User: The target is a CopY family transcriptional regulator from Eubacteriales: MRTRLSQTEHEIMEFFWDAQKEYDFKELMQHFNEDGGKEWKKQTLNTFLSRLLDKGLLKRRMEGRKAYYRYRLDRKQYEQEKAKEVLENGYDGKISHFIAALTGNDSISDADEQELMEYIQKM

The starting antibody Fv is: VH: QVQLQQSGPRLVRPSQTLSLTCAISGDSISNLLKDWSWIRQSPSRGLEWLGRTEAGDSGDNDYAVSVKSRITVNPDTSRNQFTLQLNSVTPEDTALYYCARTGVGLSRRAFSYWGQGTLVTVSS VL: QSALTQPASVSGSPGQSITISCTGTSSNIGQFDSVTWYQQHPDKAPKVLLYYVSERPSGVSSRFSGSKSGNTASLTISGLQAEDQADYHCSSLDDNLGWVFGGGTKLTVL

The predicted pose of the binder on its target:
Amino acid sequence: MRTRLSQTEHEIMEFFWDAQKEYDFKELMQHFNEDGGKEWKKQTLNTFLSRLLDKGLLKRRMEGRKAYYRYRLDRKQYEQEKAKEVLENGYDGKISHFIAALTGNDSISDADEQELMEYIQKM
Amino acid sequence: QVQLQQSGPRLVRPSQTLSLTCAISGDSISNLLKDWSWIRQSPSRGLEWLGRTEAGDSGDNDYAVSVKSRITVNPDTSRNQFTLQLNSVTPEDTALYYCARTGVGLSRRAFSYWGQGTLVTVSS
Amino acid sequence: QSALTQPASVSGSPGQSITISCTGTSSNIGQFDSVTWYQQHPDKAPKVLLYYVSERPSGVSSRFSGSKSGNTASLTISGLQAEDQADYHCSSLDDNLGWVFGGGTKLTVL
């Protein structure tokens, strides 16, 4: 699962999602080291940022030689993508296959069925 | 079942604007998990990525530096398509143009779907 | 003036193995794993052979393998077959340039 976030990568994305703004490299170093207690060298943060750019979860823009970073997908979009990936990788993109796997091809309870149908109808 | 169908002129005069359209079936231009790009190919320059649709806001690297001042790539959600506009063309813009899709985020970061190609000649 | 450097041509006999190199910089192949190899037959669009350096899509033969070391990615084709005769392109995400491609390599199967 090359696109899966490591624990540290997820922590960095949570910071961007909570702040909902753009940061330069110096601001990110200050946040994670001085505020967050990490002991990262510049190369360490650069490596994590490069991995998140590689995954398309961050964007970078340049103003002169100064780089600014922001998220590309917000938290809701990312979580929706994770849910779709589970369906695609194991269940042919089908919710019915996912449900069959969860239940072992037994029936779901009447209460769960009703709840699911109500949710589908509200969509 | 994703298909990209291209349309547009095959001959454009120098100094005019090259406009191409890529219609999408089996997916949505509004799918935030995908990037929609134009790529061109010529014998002298090989494959060259030109740019992608702006998914939300502008950022660096949406357009190739070589064409950044002349290019626009726009989505059209009502028709499920996207367009290339390349202004002020010269004979060096003669190439086979492709639209293509790649993934972002958790999706595969490779151009797995390509249009059929449109050979555009820039000549007077 | 492609951002990634590939040999213009390589050749091999049926059954042999060949390797095509793709050399970039620390701003692309050296930094990112979004490195893709494409096969292109005449009059066809490119087709993904490998993505993320070494991963094969479903339907691509295990004869195709990939790796990278430093700023250089490599595509190895083992057990050459006549249908492998095609153009091969590498690509990478680039820190400053978006996506970049190699100039392409023409493989001739003798």

Where does it sit?

Reply: The light chain gathers around target Asp54 and Arg60, while the heavy chain covers target Arg72 and the helix carrying Glu81. Numbering is sequential along each chain. All structures and effects here come from computational prediction, not measurement. Each mutant is compared with the parent, the best design so far.

User: What about heavy Asp60 to Glu, heavy Arg109 to Lys and light Phe32 to Leu?

Reply: Predicted affinity is lower. In the parent, heavy Asp60 and Arg109 hydrogen-bond to the target backbone, and light Phe32 rests against target Ser50, Leu53 and Asp54. The mutant cannot be placed reliably, so the cause is unclear.

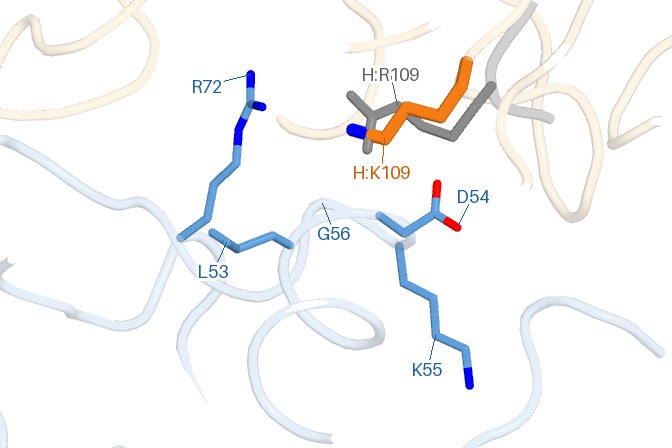
Heavy Arg109 to Lys on the parent's pose near target Asp54 and Arg72, with the old side chain gray, the new orange and target residues blue. In every panel, a dashed line is a polar contact in that particular model; the description keeps to bonds found in a majority of the models.

User: And heavy Ser107 to His, heavy Arg109 to Trp and light Phe32 to His?

Reply: This mutant is predicted to bind worse. It alters two of the same positions, plus the serine that hydrogen-bonds to target Glu81. Its placement is uncertain, and no single substitution can be blamed.

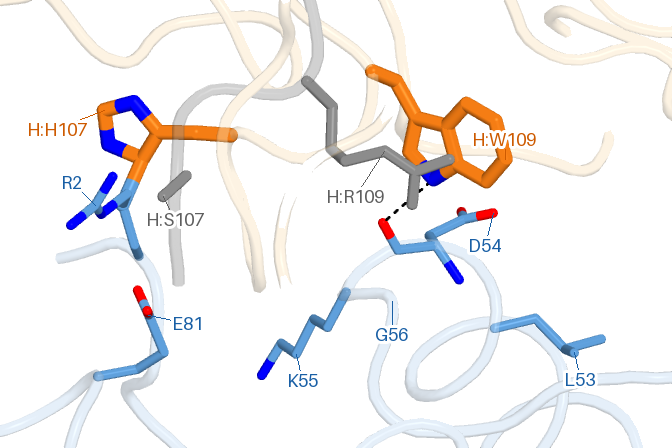
Heavy Arg109 to Trp and Ser107 to His near target Asp54 and Glu81.

User: Light Asp33 to Glu?

Reply: Predicted affinity rises sharply, making this the parent. The backbone hydrogen bond to target Asp54 stays, while the side chain loses both a salt bridge to target Arg2 and its closeness to Asp54's negative charge. Relieved repulsion may explain the gain. Heavy Arg52 and Arg109 also stop crowding target Arg72.

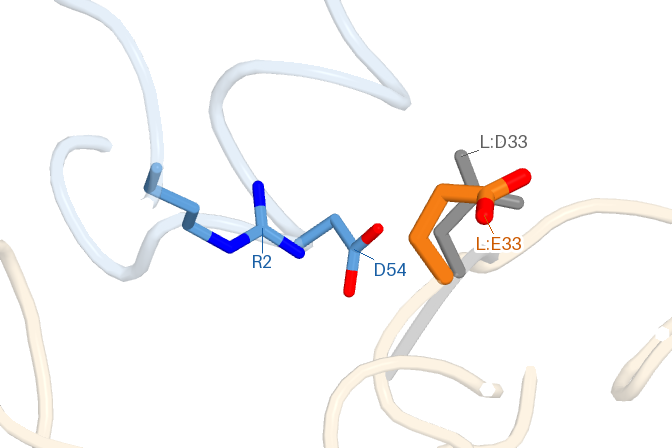
Light Asp33 to Glu beside target Arg2 and Asp54.

User: Heavy Asp35 to Asn?

Reply: It is predicted to be strongly deleterious. The aspartate forms a salt bridge with target Arg72, and the mutant has no dependable pose. Asparagine is similar in size but neutral, so the charge probably matters.

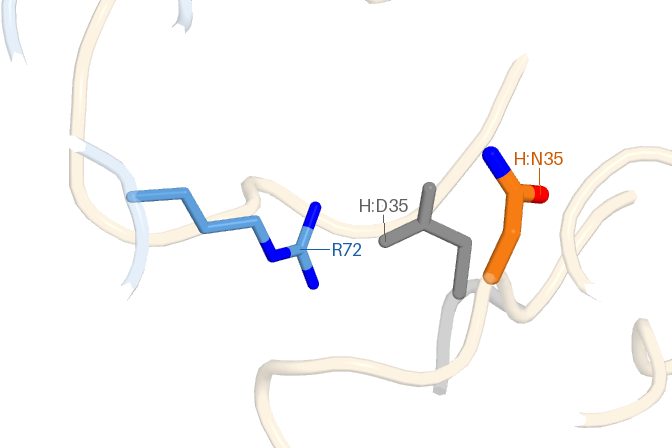
Heavy Asp35 to Asn on the parent's pose beside target Arg72.

User: What of heavy Leu32 to Ile, heavy Ser58 to Gln and light Tyr52 to Leu?

Reply: Predicted affinity is much lower. Heavy 32 trades a backbone hydrogen bond to target Arg72 for contact with Gln77, heavy 58 moves its backbone bond from target Arg70 to Lys59, and light 52 still meets target Arg2. The binder shifts, breaking heavy Gly105's backbone bond to target Lys55. The individual effects cannot be separated.

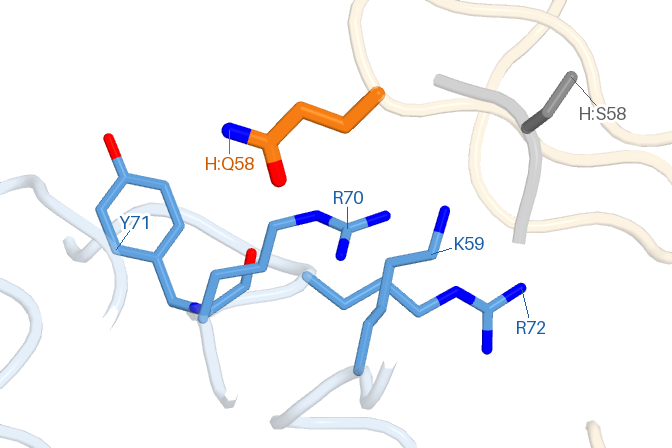
Heavy Ser58 to Gln near target Lys59 and Arg70, with the parent laid onto the new pose.

User: Heavy Val104 to Glu?

Reply: Predicted affinity falls. Valine lies against target Arg72, whereas glutamate finds no lasting partner and the binder moves. Nonpolar packing seems more useful here than another acid.

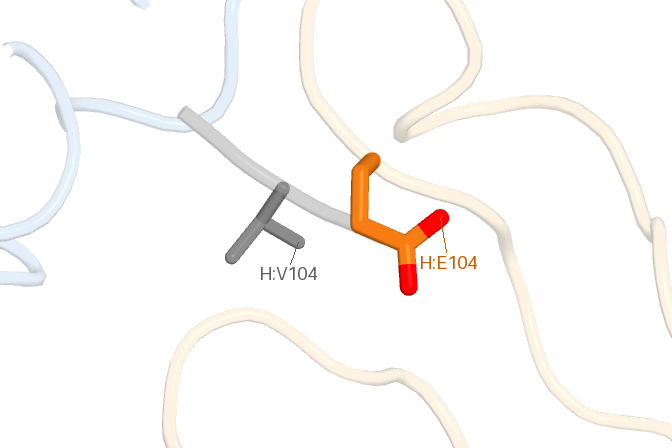
Heavy Val104 to Glu, with the parent laid onto the new pose.

User: Heavy Gly105 to Glu, with light Tyr52 to Phe and light Glu55 to Ser?

Reply: The mutant is predicted to bind far worse. Heavy 105 loses its bond to target Lys55 and only grazes Arg2 and Thr3. Light 52 moves from target Arg2 to Asp54 and Lys55, while light 55 has no stable contact either way. The altered pose breaks heavy Asp35's salt bridge, which may contribute.

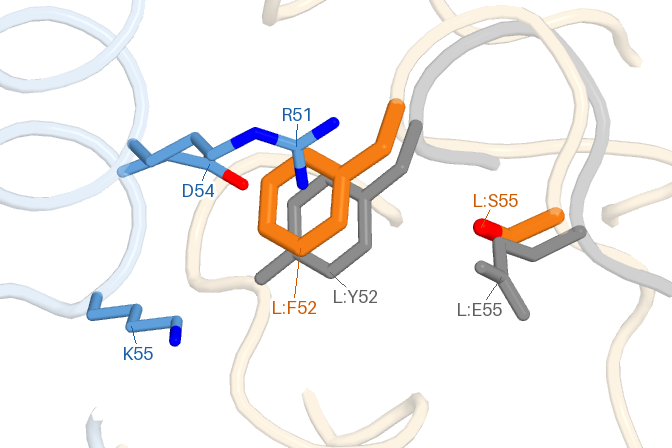
Light Tyr52 to Phe and Glu55 to Ser near target Asp54 and Lys55, with the parent laid onto the new pose.

User: In the heavy chain, Leu33 to Thr, Gly59 to Asp and Leu106 to Lys?

Reply: Predicted affinity falls steeply. In the parent, heavy Leu33 covers target Leu73 and Glu81, heavy Leu106 covers target Glu81 and Lys82, and heavy Gly59 is peripheral. Lost hydrophobic packing is plausible, but there is no reliable mutant pose to confirm it.

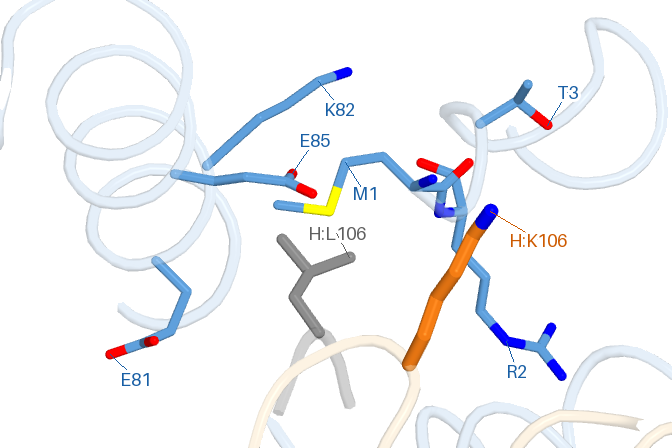
Heavy Leu106 to Lys on the parent's pose near target Glu81 and Lys82.

User: Heavy Arg109 to Asn?

Reply: Predicted affinity is far lower. Arginine hydrogen-bonds to the backbone of target Leu53 and Asp54. Asparagine, probably too short to reach, holds no contact, and the pose changes.

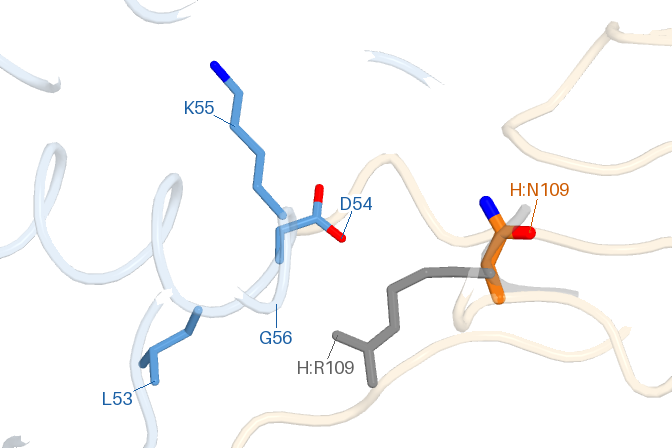
Heavy Arg109 to Asn near target Leu53 and Asp54.

User: Light Leu97 to Tyr?

Reply: It is predicted to bind much worse. Both side chains sit against target Leu53 and Arg60, so the contacts do not explain the drop.

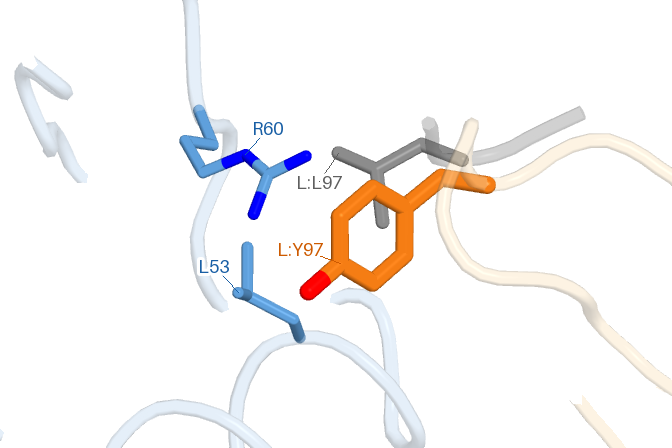
Light Leu97 to Tyr beside target Leu53 and Arg60.

User: Heavy Gly105 to Trp?

Reply: This is predicted to be neutral, so the parent stays. Tryptophan gains packing against target Leu57, Tyr78, Glu81 and Lys82, but the backbone bond to Lys55 goes, and heavy Leu106 leaves target Glu81 and Lys82. Gains and losses may cancel.

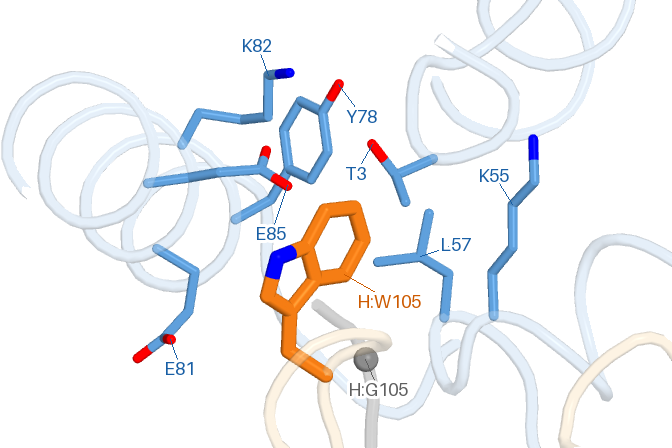
Heavy Gly105 to Trp among target Leu57, Tyr78, Glu81 and Lys82.

User: In the heavy chain, Leu32 to Val, Leu33 to Tyr and Asp35 to Glu?

Reply: Predicted affinity is higher, and all three join light Glu33 in the parent. Valine keeps the backbone bond to target Arg72 and adds contact with Leu73 and Gln77. Tyrosine retains target Leu73 and Glu81, and also touches Gln77 and bonds to its backbone. Glutamate preserves the salt bridge to target Arg72. Fuller coverage of this patch may help, though no substitution is tested alone.

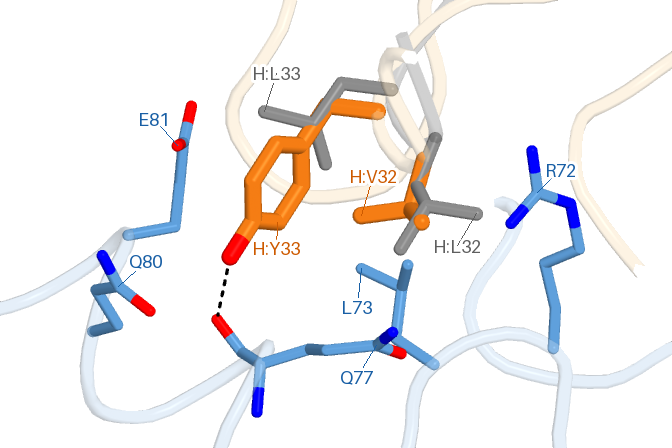
Heavy Leu33 to Tyr and Leu32 to Val near target Leu73, Gln77 and Glu81.

User: Heavy Arg109 to Ser?

Reply: The substitution is predicted to be highly deleterious. Serine loses arginine's bonds to target Leu53 and Asp54 and its contact with Lys55. The binder shifts, separating heavy Glu35 from target Arg72. As with asparagine, reach appears to be lacking.

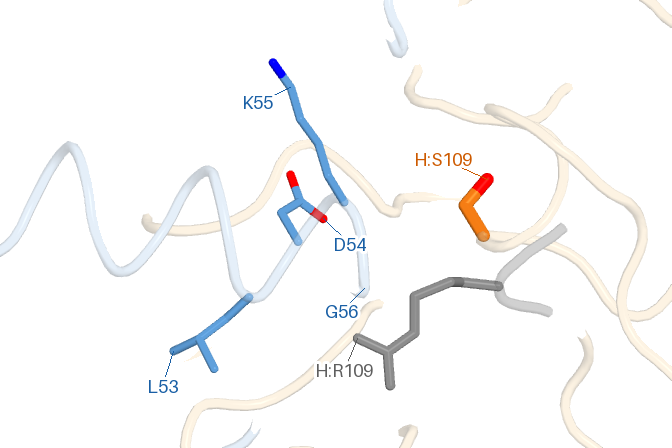
Heavy Arg109 to Ser near target Leu53, Asp54 and Lys55.

User: Heavy Lys34 to Tyr?

Reply: Predicted affinity is about unchanged, and the parent is kept. Lysine only brushes target Arg72, and tyrosine bonds to it through its own backbone, suggesting that neither side chain contributes much.

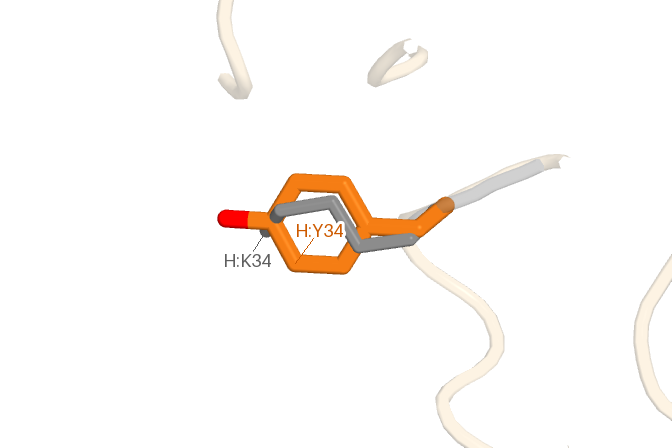
Heavy Lys34 to Tyr in close-up.

User: In the heavy chain, Lys34 to Asp, Asp60 to Ser and Gly105 to Thr?

Reply: This mutant is predicted to bind worse. Heavy 34 loses its faint contact, heavy 60 loses salt bridges to target Lys59 and Arg70, and heavy 105 swaps its bond to target Lys55 for one to Glu81. The missing charge pairs may matter, but their effect is not isolated.

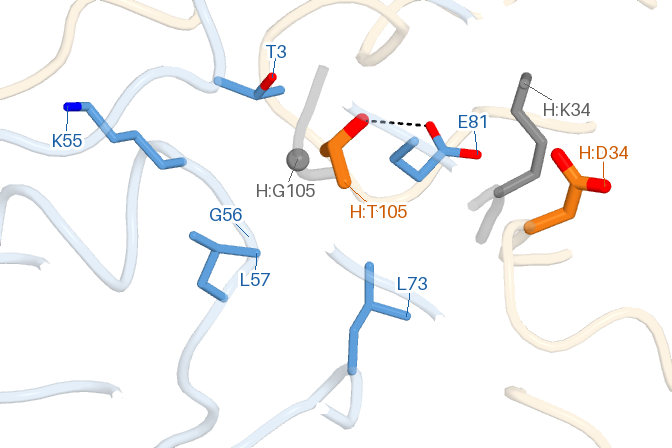
Heavy Gly105 to Thr and Lys34 to Asp with target Lys55, Leu73 and Glu81.

User: In the light chain, Ser34 to Arg, Tyr52 to Asn and Leu93 to Phe?

Reply: Predicted affinity falls greatly. In the parent, light Ser34 hydrogen-bonds to target Asp54's backbone and side chain, light Tyr52 meets target Arg2, and light Leu93 makes only marginal contact. Arginine may be too bulky for serine's place, but with combined substitutions and no trustworthy pose, that is conjecture.

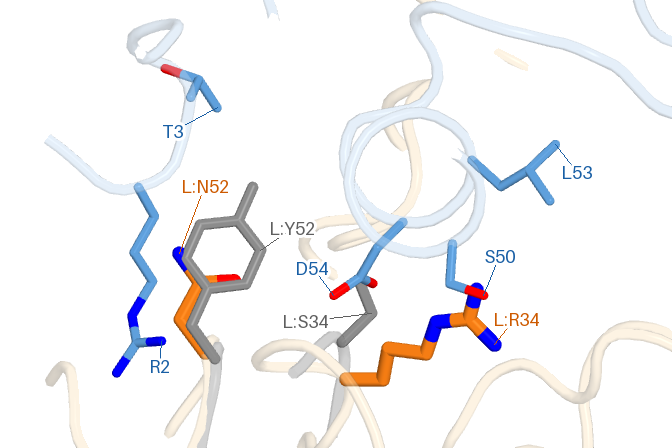
Light Ser34 to Arg and Tyr52 to Asn on the parent's pose near target Arg2 and Asp54.

User: Which design comes out best?

Reply: The one with light Glu33 and heavy Val32, Tyr33 and Glu35. It is predicted to bind far better than the start, with a confidently modelled interface: VH: QVQLQQSGPRLVRPSQTLSLTCAISGDSISNVYKEWSWIRQSPSRGLEWLGRTEAGDSGDNDYAVSVKSRITVNPDTSRNQFTLQLNSVTPEDTALYYCARTGVGLSRRAFSYWGQGTLVTVSS VL: QSALTQPASVSGSPGQSITISCTGTSSNIGQFESVTWYQQHPDKAPKVLLYYVSERPSGVSSRFSGSKSGNTASLTISGLQAEDQADYHCSSLDDNLGWVFGGGTKLTVL

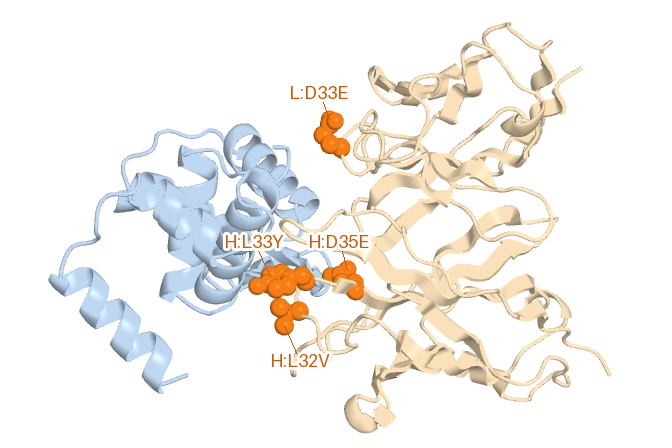
The final complex, target pale blue and binder pale orange, with side chains that differ from the start as orange spheres.

User: What does this target want from a binder?

Reply: The predictions favor an acid at heavy 35 facing target Arg72, with nonpolar valine at heavy 104 alongside. Heavy Glu54 and Asp60 add modelled salt bridges across the same basic patch. Around target Asp54, they favor a long arginine at heavy 109 to reach the backbone and glutamate over aspartate at light 33, with light Ser34 supplying hydrogen bonds. Leucine suits light 97. Heavy Val32, Tyr33 and Leu106 provide packing from target Leu73 to Lys82, though that evidence comes from combined substitutions.

Heavy 34 tolerates tyrosine and heavy 105 tryptophan, without predicted gain. The predictions argue against neutralizing heavy 35, shortening heavy 109, placing an acid at heavy 104 or putting tyrosine at light 97.